How do you grip a surface that is partly oily and partly bare peptide backbone? The site here combines tryptophans and aliphatic side chains with loops whose polar groups must give up water to accept a partner. It belongs to an Activator of Hsp90 ATPase homologue 1/2-like C-terminal domain-containing protein from Actinomycetota, and the binder is a 119-residue nanobody. All structures and effects on binding described here are computed predictions, not laboratory measurements.

Target sequence: MTTSTLPTLRGTATVALPLARAFAFFTDSFGSWWPAAYHIGSAEMADAVVEPRVGGRWYERGVDGSECDWGRVLAWEPPHRLLLTWQINGHWQFDPDPRRASEIEIRFTAYTPEQTTVTLEHRHLDRLVDGRAIHDTIAERGGGWSTLLELFRRTAESAS

Starting nanobody: QVQLVESGGGLVQAGGSLRLSCAASGITISRSYMGWYRQAPGKERELVAGINAGSGSTYYADSVKGRFTISRDNAKNTVYLQMNSLKPEDTAVYYCAAQGFGFLGAKYWGQGTQVTVSS

The predicted pose of the binder on its target:
């Protein structure tokens, strides 16, 4: 019996894009909406990428060409669902062991034909080495995942 | 607006000690993961020591465990790295870094301070 000792972190935003376009912008244009300051690698971040397939990488690329993985794609179900691992531990380093990975599920649901609700659940942070530190940081930062999804919304709506 | 200023680097003989300081502004260190990284010529930047937000639990790279100590003074908003029993292999630019300011651990760096350990 495995019981998480840390609560699921949640976020939501409603974006003025049709369902398929919201999913595509979230994924194909991931680096265009993710804040450049929110990165793990030592070099300034030039891009961030979600590879569009199960087993794909979720990672950043630095201005010097270096790469830092954040996790892997566990489920790729357009236009409705993306499941990722988050493998950055409480010392802000990538841990390649999937047994120590947290999980982020993003679901896309039509609110109207022209608007999509994006919901996010970040689960199993206790699997990470020192995962309480990551959990508390996200929970304390001005609405956590919802704040980041608001940046997604603004960027997506400006691009359309 | 976030500023991290390292000091305390210099030239020291093998076996000697140095204490590095990182004065922070625009960020509250007790609410951030604070780390010391180093980069030797031709090598990747590596995390040497870190201290978690809140509890203050610490991390040390194997190469420095038992010789280096990270600490913080929350009232002065300053993080320290006490480096004892220094070896020539410790020669590097040392950087203070903050992770966890902003969402998902936005990363900020100081300008670095040179530590040179002569044999």
């Amino acid at each position: 019996m495995t019981t998480s000792t840390l609560p699921t972190l949640r976020g939501t935003a409603t974006v003025a894009l049709p369902l398929a376009r919201a999913f595509a912008f979230f994924t194909d244009s991931f680096g265009s909406w993710w804040p450049a300051a929110y990165h793990i690698g030592s070099a300034e971040m030039a891009d961030a990428v979600v590879e569009p397939r199960v087993g794909g990488r979720w990672y950043e690329r630095g201005v010097d060409g270096s790469e830092c993985d954040w996790g892997r794609v566990l489920a790729w179900e357009p236009p409705h669902r993306l499941l990722l691992t988050w493998q950055i531990n409480g010392h802000w380093q990538f841990d390649p062991d999937p047994r120590r990975a947290s999980e982020i599920e993003i679901r896309f649901t039509a609110y109207t034909p022209e608007q999509t609700t994006v919901t996010l659940e970040h689960r199993h942070l206790d699997r990470l080495v020192d995962g309480r530190a990551i959990h508390d940081t996200i929970a304390e930062r001005g609405g956590g995942w919802s704040t980041l999804l608001e940046l997604f919304r603004r960027t997506a709506e400006s691009a359309s | 607006q976030v500023q991290l200023v390292e000091s305390g680097g210099g030239l020291v003989q093998a076996g000697g000690s140095l204490r590095l300081s990182c004065a922070a502004s625009g960020i509250t260190i007790s609410r951030s993961y604070m780390g010391w990284y180093r980069q030797a010529p031709g090598k990747e930047r590596e995390l040497v020591a870190g201290i978690n937000a809140g509890s203050g639990s610490t991390y040390y790279a194997d190469s420095v465990k038992g010789r280096f100590t990270i600490s913080r003074d929350n009232a002065k908003n300053t993080v320290y790295l006490q480096m004892n029993s220094l070896k020539p292999e410790d020669t590097a630019v040392y950087y203070c870094a903050a992770q966890g300011f902003g969402f998902l651990g936005a990363k900020y760096w100081g300008q670095g301070t040179q530590v040179t350990v002569s044999s």

Numbering is sequential along each chain, with no antibody scheme. Substitutions are always in the binder, and each design is built on the best so far, the incumbent.

## Design 1: positions 33 and 102

With Tyr33 to Asp and Gly102 to Ser, the nanobody is predicted to be a far worse binder than the start. Tyr33, in CDR1, hydrogen-bonds to target His91 and rests against His91 and Trp92, while Gly102, in CDR3, grazes target Arg141. The variant has no reliable pose, but a short carboxylate probably replaces that ring poorly.

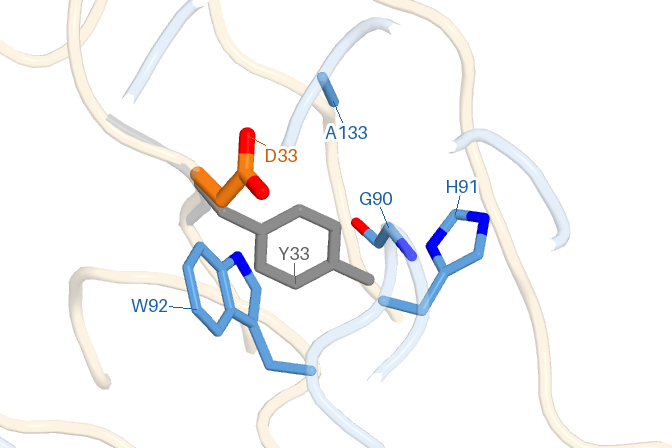
Tyr33 to Asp, overlaid on the earlier pose near target His91 and Trp92, with the old side chain gray, the new one orange and target residues blue. Here and below, any dashes link polar atoms that lie close in one sampled model; only those that persist from model to model count as bonds in the text.

## Design 2: positions 99 and 102

Predicted binding is about unchanged by Gln99 to Ile and Gly102 to Arg, so the incumbent stays. In CDR3, Ile99 keeps the contact with target Trp92 but cannot make glutamine's hydrogen bond to the His39 backbone. Arg102 only skims the surface. A new backbone hydrogen bond from binder Phe101 to target Arg141 may offset the loss.

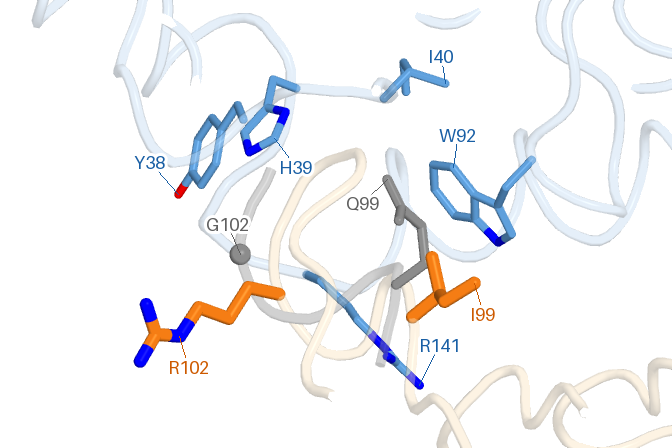
Gln99 to Ile and Gly102 to Arg, with target His39, Trp92 and Arg141.

## Design 3: positions 99 and 107

Engineered into the incumbent, Gln99 to Leu and Lys107 to Thr greatly loosen modelled binding. The original CDR3 residues hydrogen-bond to the target backbone at His39 and Ile40, respectively. No dependable pose emerges, perhaps because both links to that loop are disturbed at once.

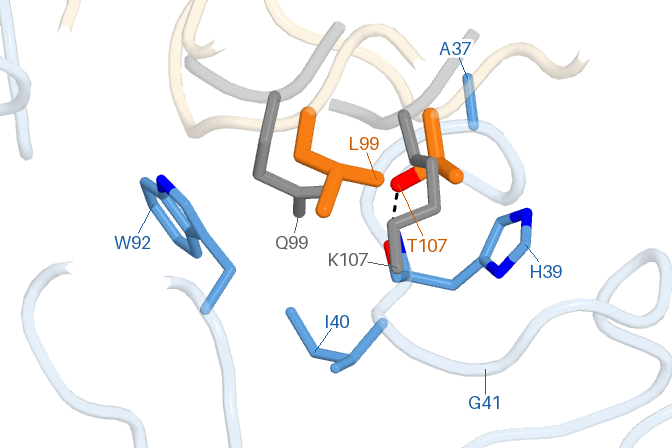
Gln99 to Leu and Lys107 to Thr, with target His39, Ile40 and Trp92.

## Design 4: positions 99 and 101

The variant with Gln99 to Arg and Phe101 to Leu is predicted to bind better, and becomes the incumbent. Arg99 hydrogen-bonds to the target backbone at Ile40 as well as His39, and lies against Ile40 and Trp92. Binder Lys107 adds a bond to the target's Gly41 backbone, while Leu101 loses a faint contact with target Arg141. Arginine's reach and multiple donors suit backbone carbonyls, making it the likelier contributor, though neither substitution is tested alone.

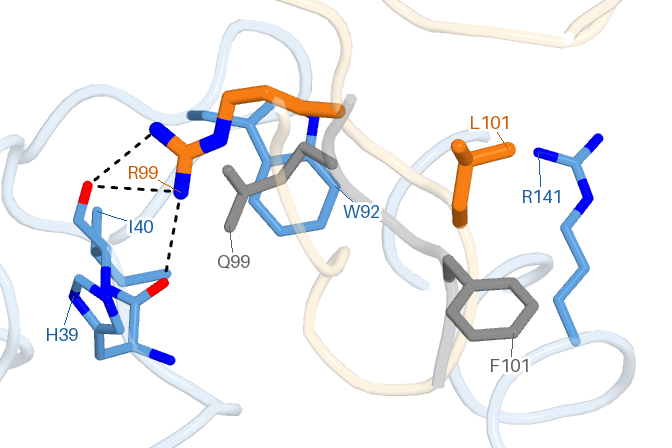
Gln99 to Arg and Phe101 to Leu, with target His39, Ile40, Trp92 and Arg141.

## Design 5: positions 50, 99, 103 and 105

Together, Gly50 to Asn, Arg99 to Glu, Phe103 to Tyr and Gly105 to Ser severely impair predicted binding, leaving no trustworthy pose. Glutamate cannot donate arginine's hydrogen bonds, and tyrosine brings a hydroxyl to where Phe103 nestles among target Tyr38, Ile138, Trp145 and Leu148. Either could hurt, as could enlarging two glycines close to the target.

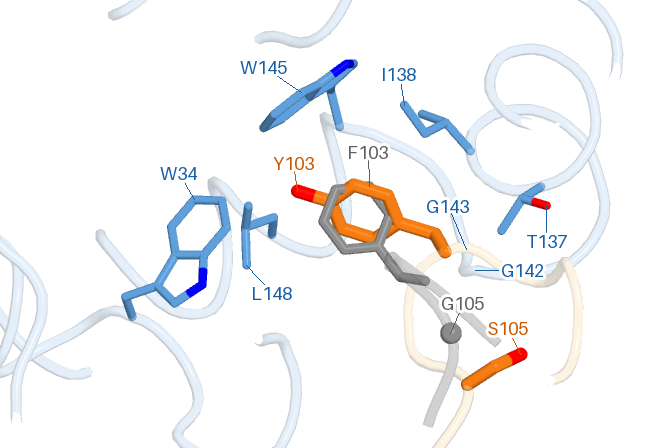
Phe103 to Tyr and Gly105 to Ser, overlaid on the earlier pose near target Thr137, Ile138 and Trp145.

## Design 6: positions 31 and 103

Introducing Arg31 to Gly and Phe103 to Thr loosens computed binding. Position 31 gives up only a light touch on target Arg141. Thr103 still meets target Tyr38 and Leu148 and hydrogen-bonds to the Gly144 backbone, but loses Ile138 and Trp145. One polar bond seems a poor trade for a buried ring.

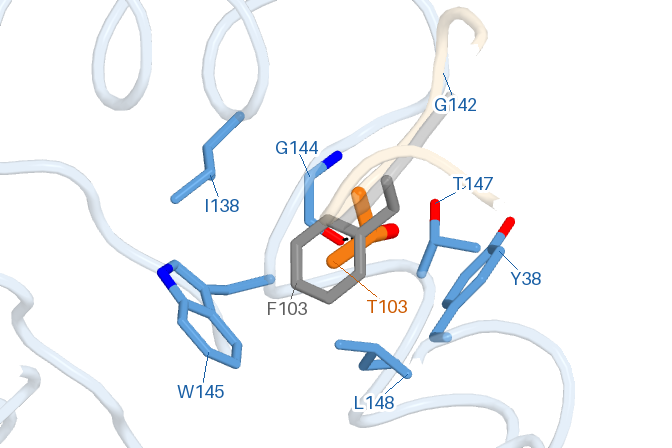
Phe103 to Thr, with target Tyr38, Gly144, Trp145 and Leu148.

## Design 7: positions 52, 57, 99 and 103

Asn52 to Ile, Ser57 to Asp, Arg99 to Lys and Phe103 to Leu give a worse predicted binder. In CDR2, Ile52 trades hydrogen bonds to target His91 and Asp130 for packing, and Asp57 puts a negative charge beside Asp130, serine's former hydrogen-bond partner. Lys99 loses arginine's backbone bonds, suggesting that charge alone is insufficient. Leu103 reaches target Trp86 but leaves Tyr38 and Leu148.

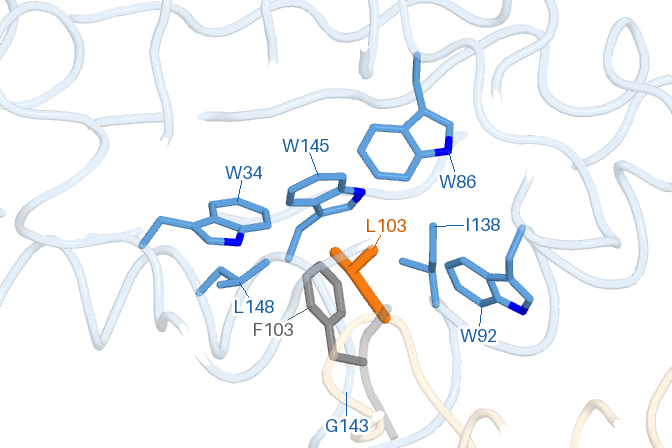
Phe103 to Leu, with target Trp86, Ile138, Gly143 and Trp145.

## Design 8: positions 33 and 103

With Tyr33 to Phe and Phe103 to Leu, modelled binding is heavily impaired. Phe33 still sits against target His91 and Trp92 but lacks the hydroxyl that bonds to His91. Leu103 retains only target Ile138 and Trp145. Since Leu103 also appears in the milder design 7, the hydroxyl may matter, although the other substitutions differ.

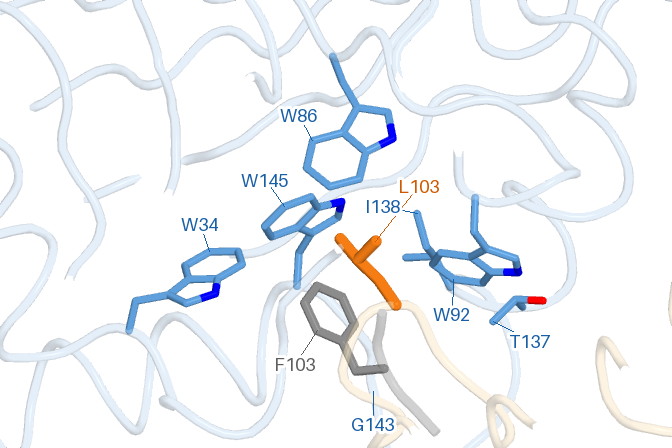
Phe103 to Leu, with target Trp34, Ile138 and Trp145.

## Design 9: positions 52 and 104

Asn52 to Thr and Leu104 to Met tighten predicted binding, and both are carried forward. Met104, in CDR3, keeps leucine's contacts with target Trp34, Tyr38 and Trp86 and adds Ile40 and Trp92. Thr52 gives up asparagine's hydrogen bonds and settles against target Ala133. The added nonpolar contact may outweigh those bonds and the lost framework contacts with target Ser42.

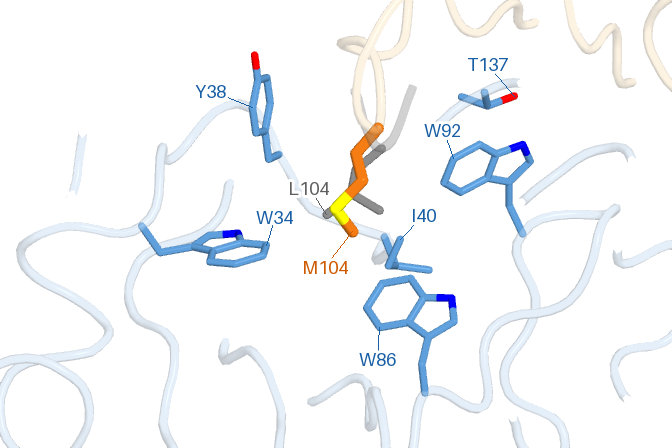
Leu104 to Met, with target Trp34, Ile40, Trp86 and Trp92.

## Design 10: positions 33, 57, 59 and 107

Combining Tyr33 to Asn, Ser57 to Ala, Tyr59 to Leu and Lys107 to Val yields a far worse binder in the model. The pose is uncertain, so blame is hard to assign. The design removes both rings touching target His91, plus side chains that hydrogen-bond to Asp130 and the backbone of Ile40 and Gly41.

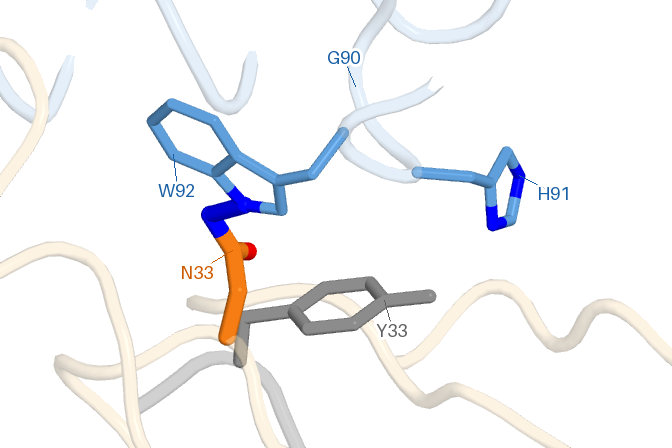
Tyr33 to Asn, with target Gly90, His91 and Trp92.

## Design 11: positions 33 and 103

After Tyr33 to Glu and Phe103 to Asp, expected binding is sharply impaired, with no credible pose. The incumbent uses these rings against target His91 and Trp92 and in the hydrophobic pocket around Trp145. Burying carboxylates there would probably cost much of their hydration for little return.

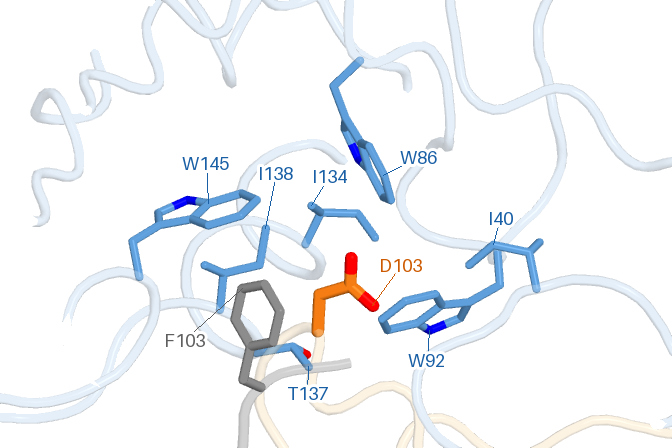
Phe103 to Asp, overlaid on the earlier pose near target Trp86, Ile138 and Trp145.

## Design 12: positions 33, 59, 99 and 102

Built into the incumbent, Tyr33 to Trp, Tyr59 to Arg, Arg99 to Leu and Gly102 to Tyr greatly weaken predicted binding. The variant cannot be placed reliably. Leucine cannot supply Arg99's hydrogen bonds, and tryptophan, although aromatic, may not reproduce tyrosine's fit against target His91.

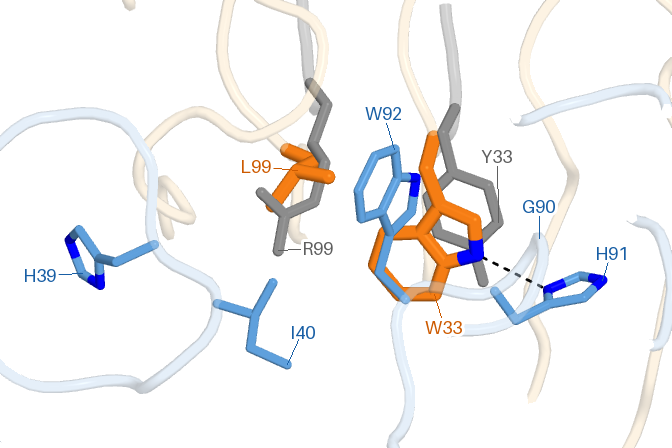
Tyr33 to Trp and Arg99 to Leu, with target His39, Ile40, His91 and Trp92.

## Design 13: positions 99 and 102

The variant with Arg99 to Met and Gly102 to Arg is modelled as a worse binder. Met99 preserves the contact with target Trp92 but loses the backbone bonds to His39 and Ile40. Arg102, like glycine, merely brushes target Thr137, so the missing bonds are the likelier cause.

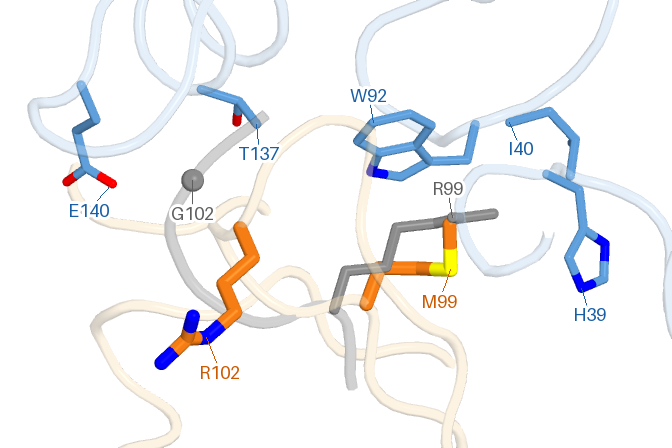
Arg99 to Met and Gly102 to Arg, with target His39, Ile40, Trp92 and Thr137.

## Design 14: positions 33, 99, 103 and 107

Tyr33 to Glu, Arg99 to Val, Phe103 to Asp and Lys107 to Met leave computed binding badly impaired and the pose unresolved. This repeats the acidic pair that does heavy damage by itself in design 11, and also removes both side chains bonding to the target backbone from His39 to Gly41.

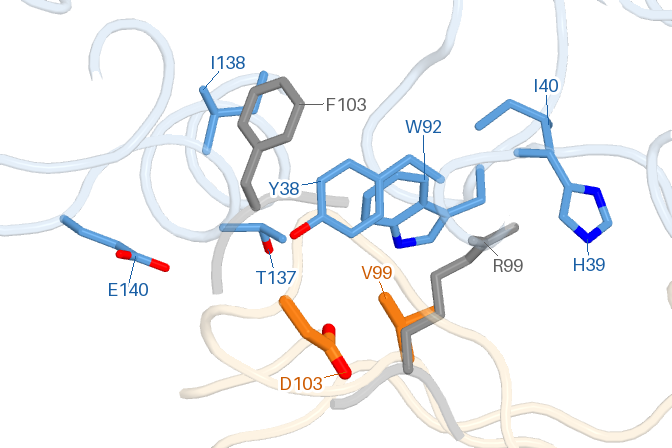
Phe103 to Asp and Arg99 to Val, overlaid on the earlier pose near target His39, Trp92 and Ile138.

## Design 15: positions 59 and 99

Introducing Tyr59 to Ser and Arg99 to Thr drastically loosens predicted binding. In the incumbent, CDR2's Tyr59 lies against target His91 and Gln93. No convincing pose is found, but serine is probably too small to cover that patch, and threonine too short to reach arginine's backbone partners.

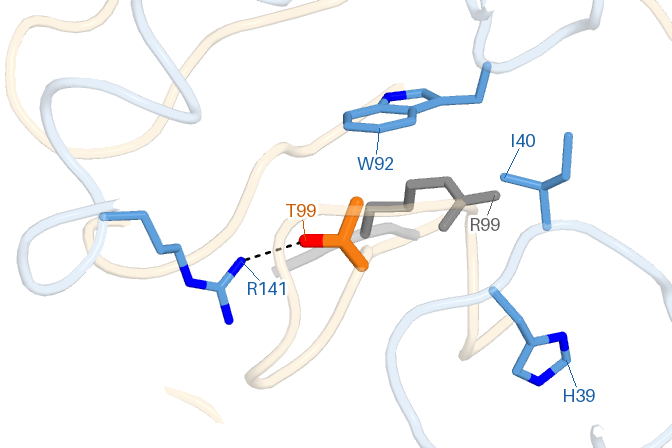
Arg99 to Thr, with target His39, Ile40 and Trp92.

## Design 16: positions 59 and 102

With Tyr59 to His and Gly102 to Lys, the prediction is a far worse binder. His59 keeps target His91 but loses Gln93, and Lys102 makes only glancing contacts. Binder Phe103 leaves target Gly144 and picks up Trp86 and Trp92, while binder Lys107 loses its bond to target Gly41. These modest shifts do not fully explain so large a drop.

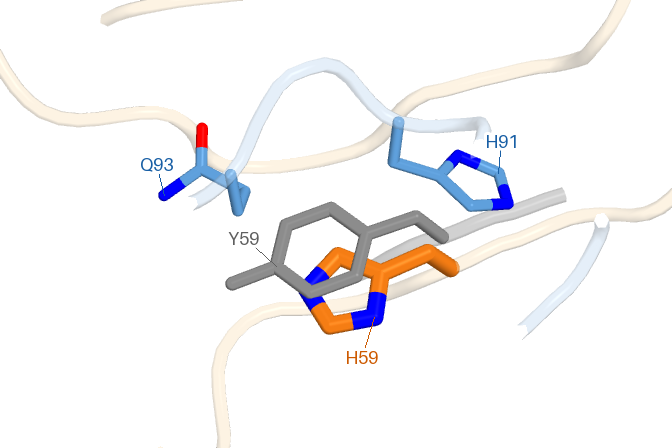
Tyr59 to His, with target His91 and Gln93.

## Design 17: positions 29, 101, 104 and 107

With Ile29 to Val, Leu101 to Pro, Met104 to Leu and Lys107 to Leu, predicted binding is improved, making this the incumbent. The restored Leu104 holds the same aromatic neighbors as methionine and swaps target Ile40 for Ile138. Leu107 forfeits lysine's backbone bonds, but binder Thr52 and Trp109 gain contacts with target His91 and Ser42, respectively. Val29 and Pro101 make no lasting contact. Proline might stiffen CDR3 usefully, though the contacts alone do not explain the gain.

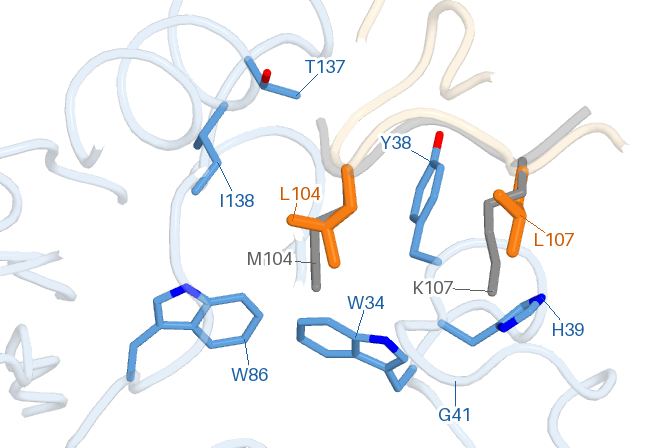
Met104 to Leu and Lys107 to Leu, with target Trp34, Gly41, Trp86 and Ile138.

## Design 18: positions 33 and 51

Engineered into the incumbent, Tyr33 to Leu and Ile51 to Leu greatly loosen modelled binding. Position 51 stays at the fringe of the interface. Leu33 still touches target His91 and Trp92 but loses the hydrogen bond, and binder Arg99, Phe103 and Leu104 also shed contacts. As in design 8, packing alone seems insufficient at position 33.

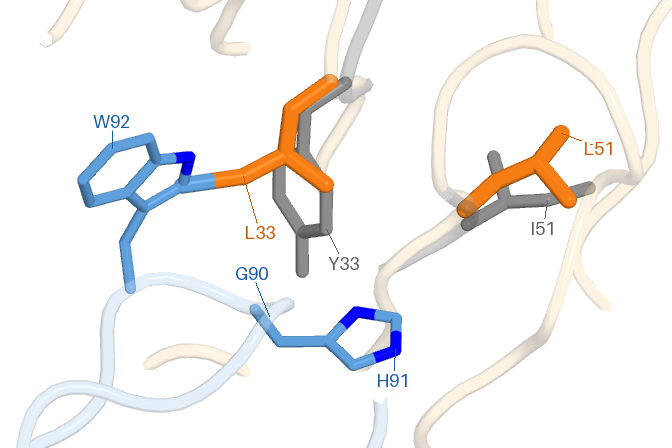
Tyr33 to Leu and Ile51 to Leu, with target Gly90, His91 and Trp92.

## What this target wants

The overall best is design 17, predicted to bind far better than the start. It carries Ile29 to Val, Asn52 to Thr, Gln99 to Arg, Phe101 to Pro and Lys107 to Leu.

Final sequence: QVQLVESGGGLVQAGGSLRLSCAASGITVSRSYMGWYRQAPGKERELVAGITAGSGSTYYADSVKGRFTISRDNAKNTVYLQMNSLKPEDTAVYYCAARGPGFLGALYWGQGTQVTVSS

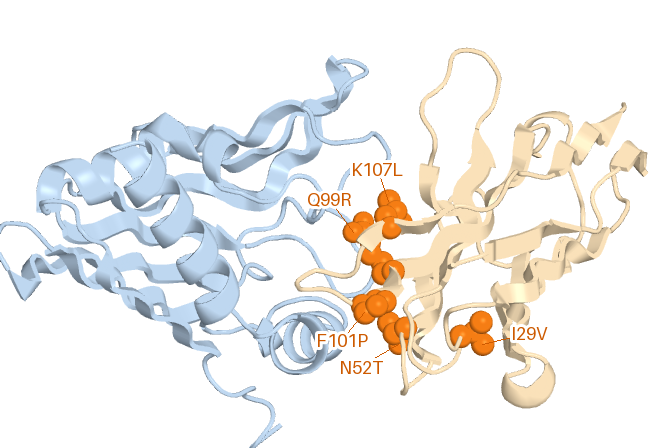
The final complex, with the target pale blue, the binder pale orange and side chains that differ from the start as orange spheres.

The predictions favor a hydrophobic CDR3 tip supported by well-placed hydrogen bonds. Binder Phe103 fills the pocket lined by target Tyr38, Ile138, Trp145 and Leu148, while leucine or methionine at 104 meets target Trp34, Trp86 and Trp92. Arginine is favored at 99, where it reaches the target's His39 and Ile40 backbone. At 33, tyrosine offers target His91 both a ring and a hydroxyl. In CDR2, Thr52 and Tyr59 also lean on His91, and the neutral Ser57 bonds to target Asp130.

Because substitutions always come in groups, each preference is an inference. Still, the predictions argue against replacing Tyr33, Tyr59 or Phe103, trading Arg99 for a shorter or nonpolar residue, or placing acids in the hydrophobic pocket or beside target Asp130.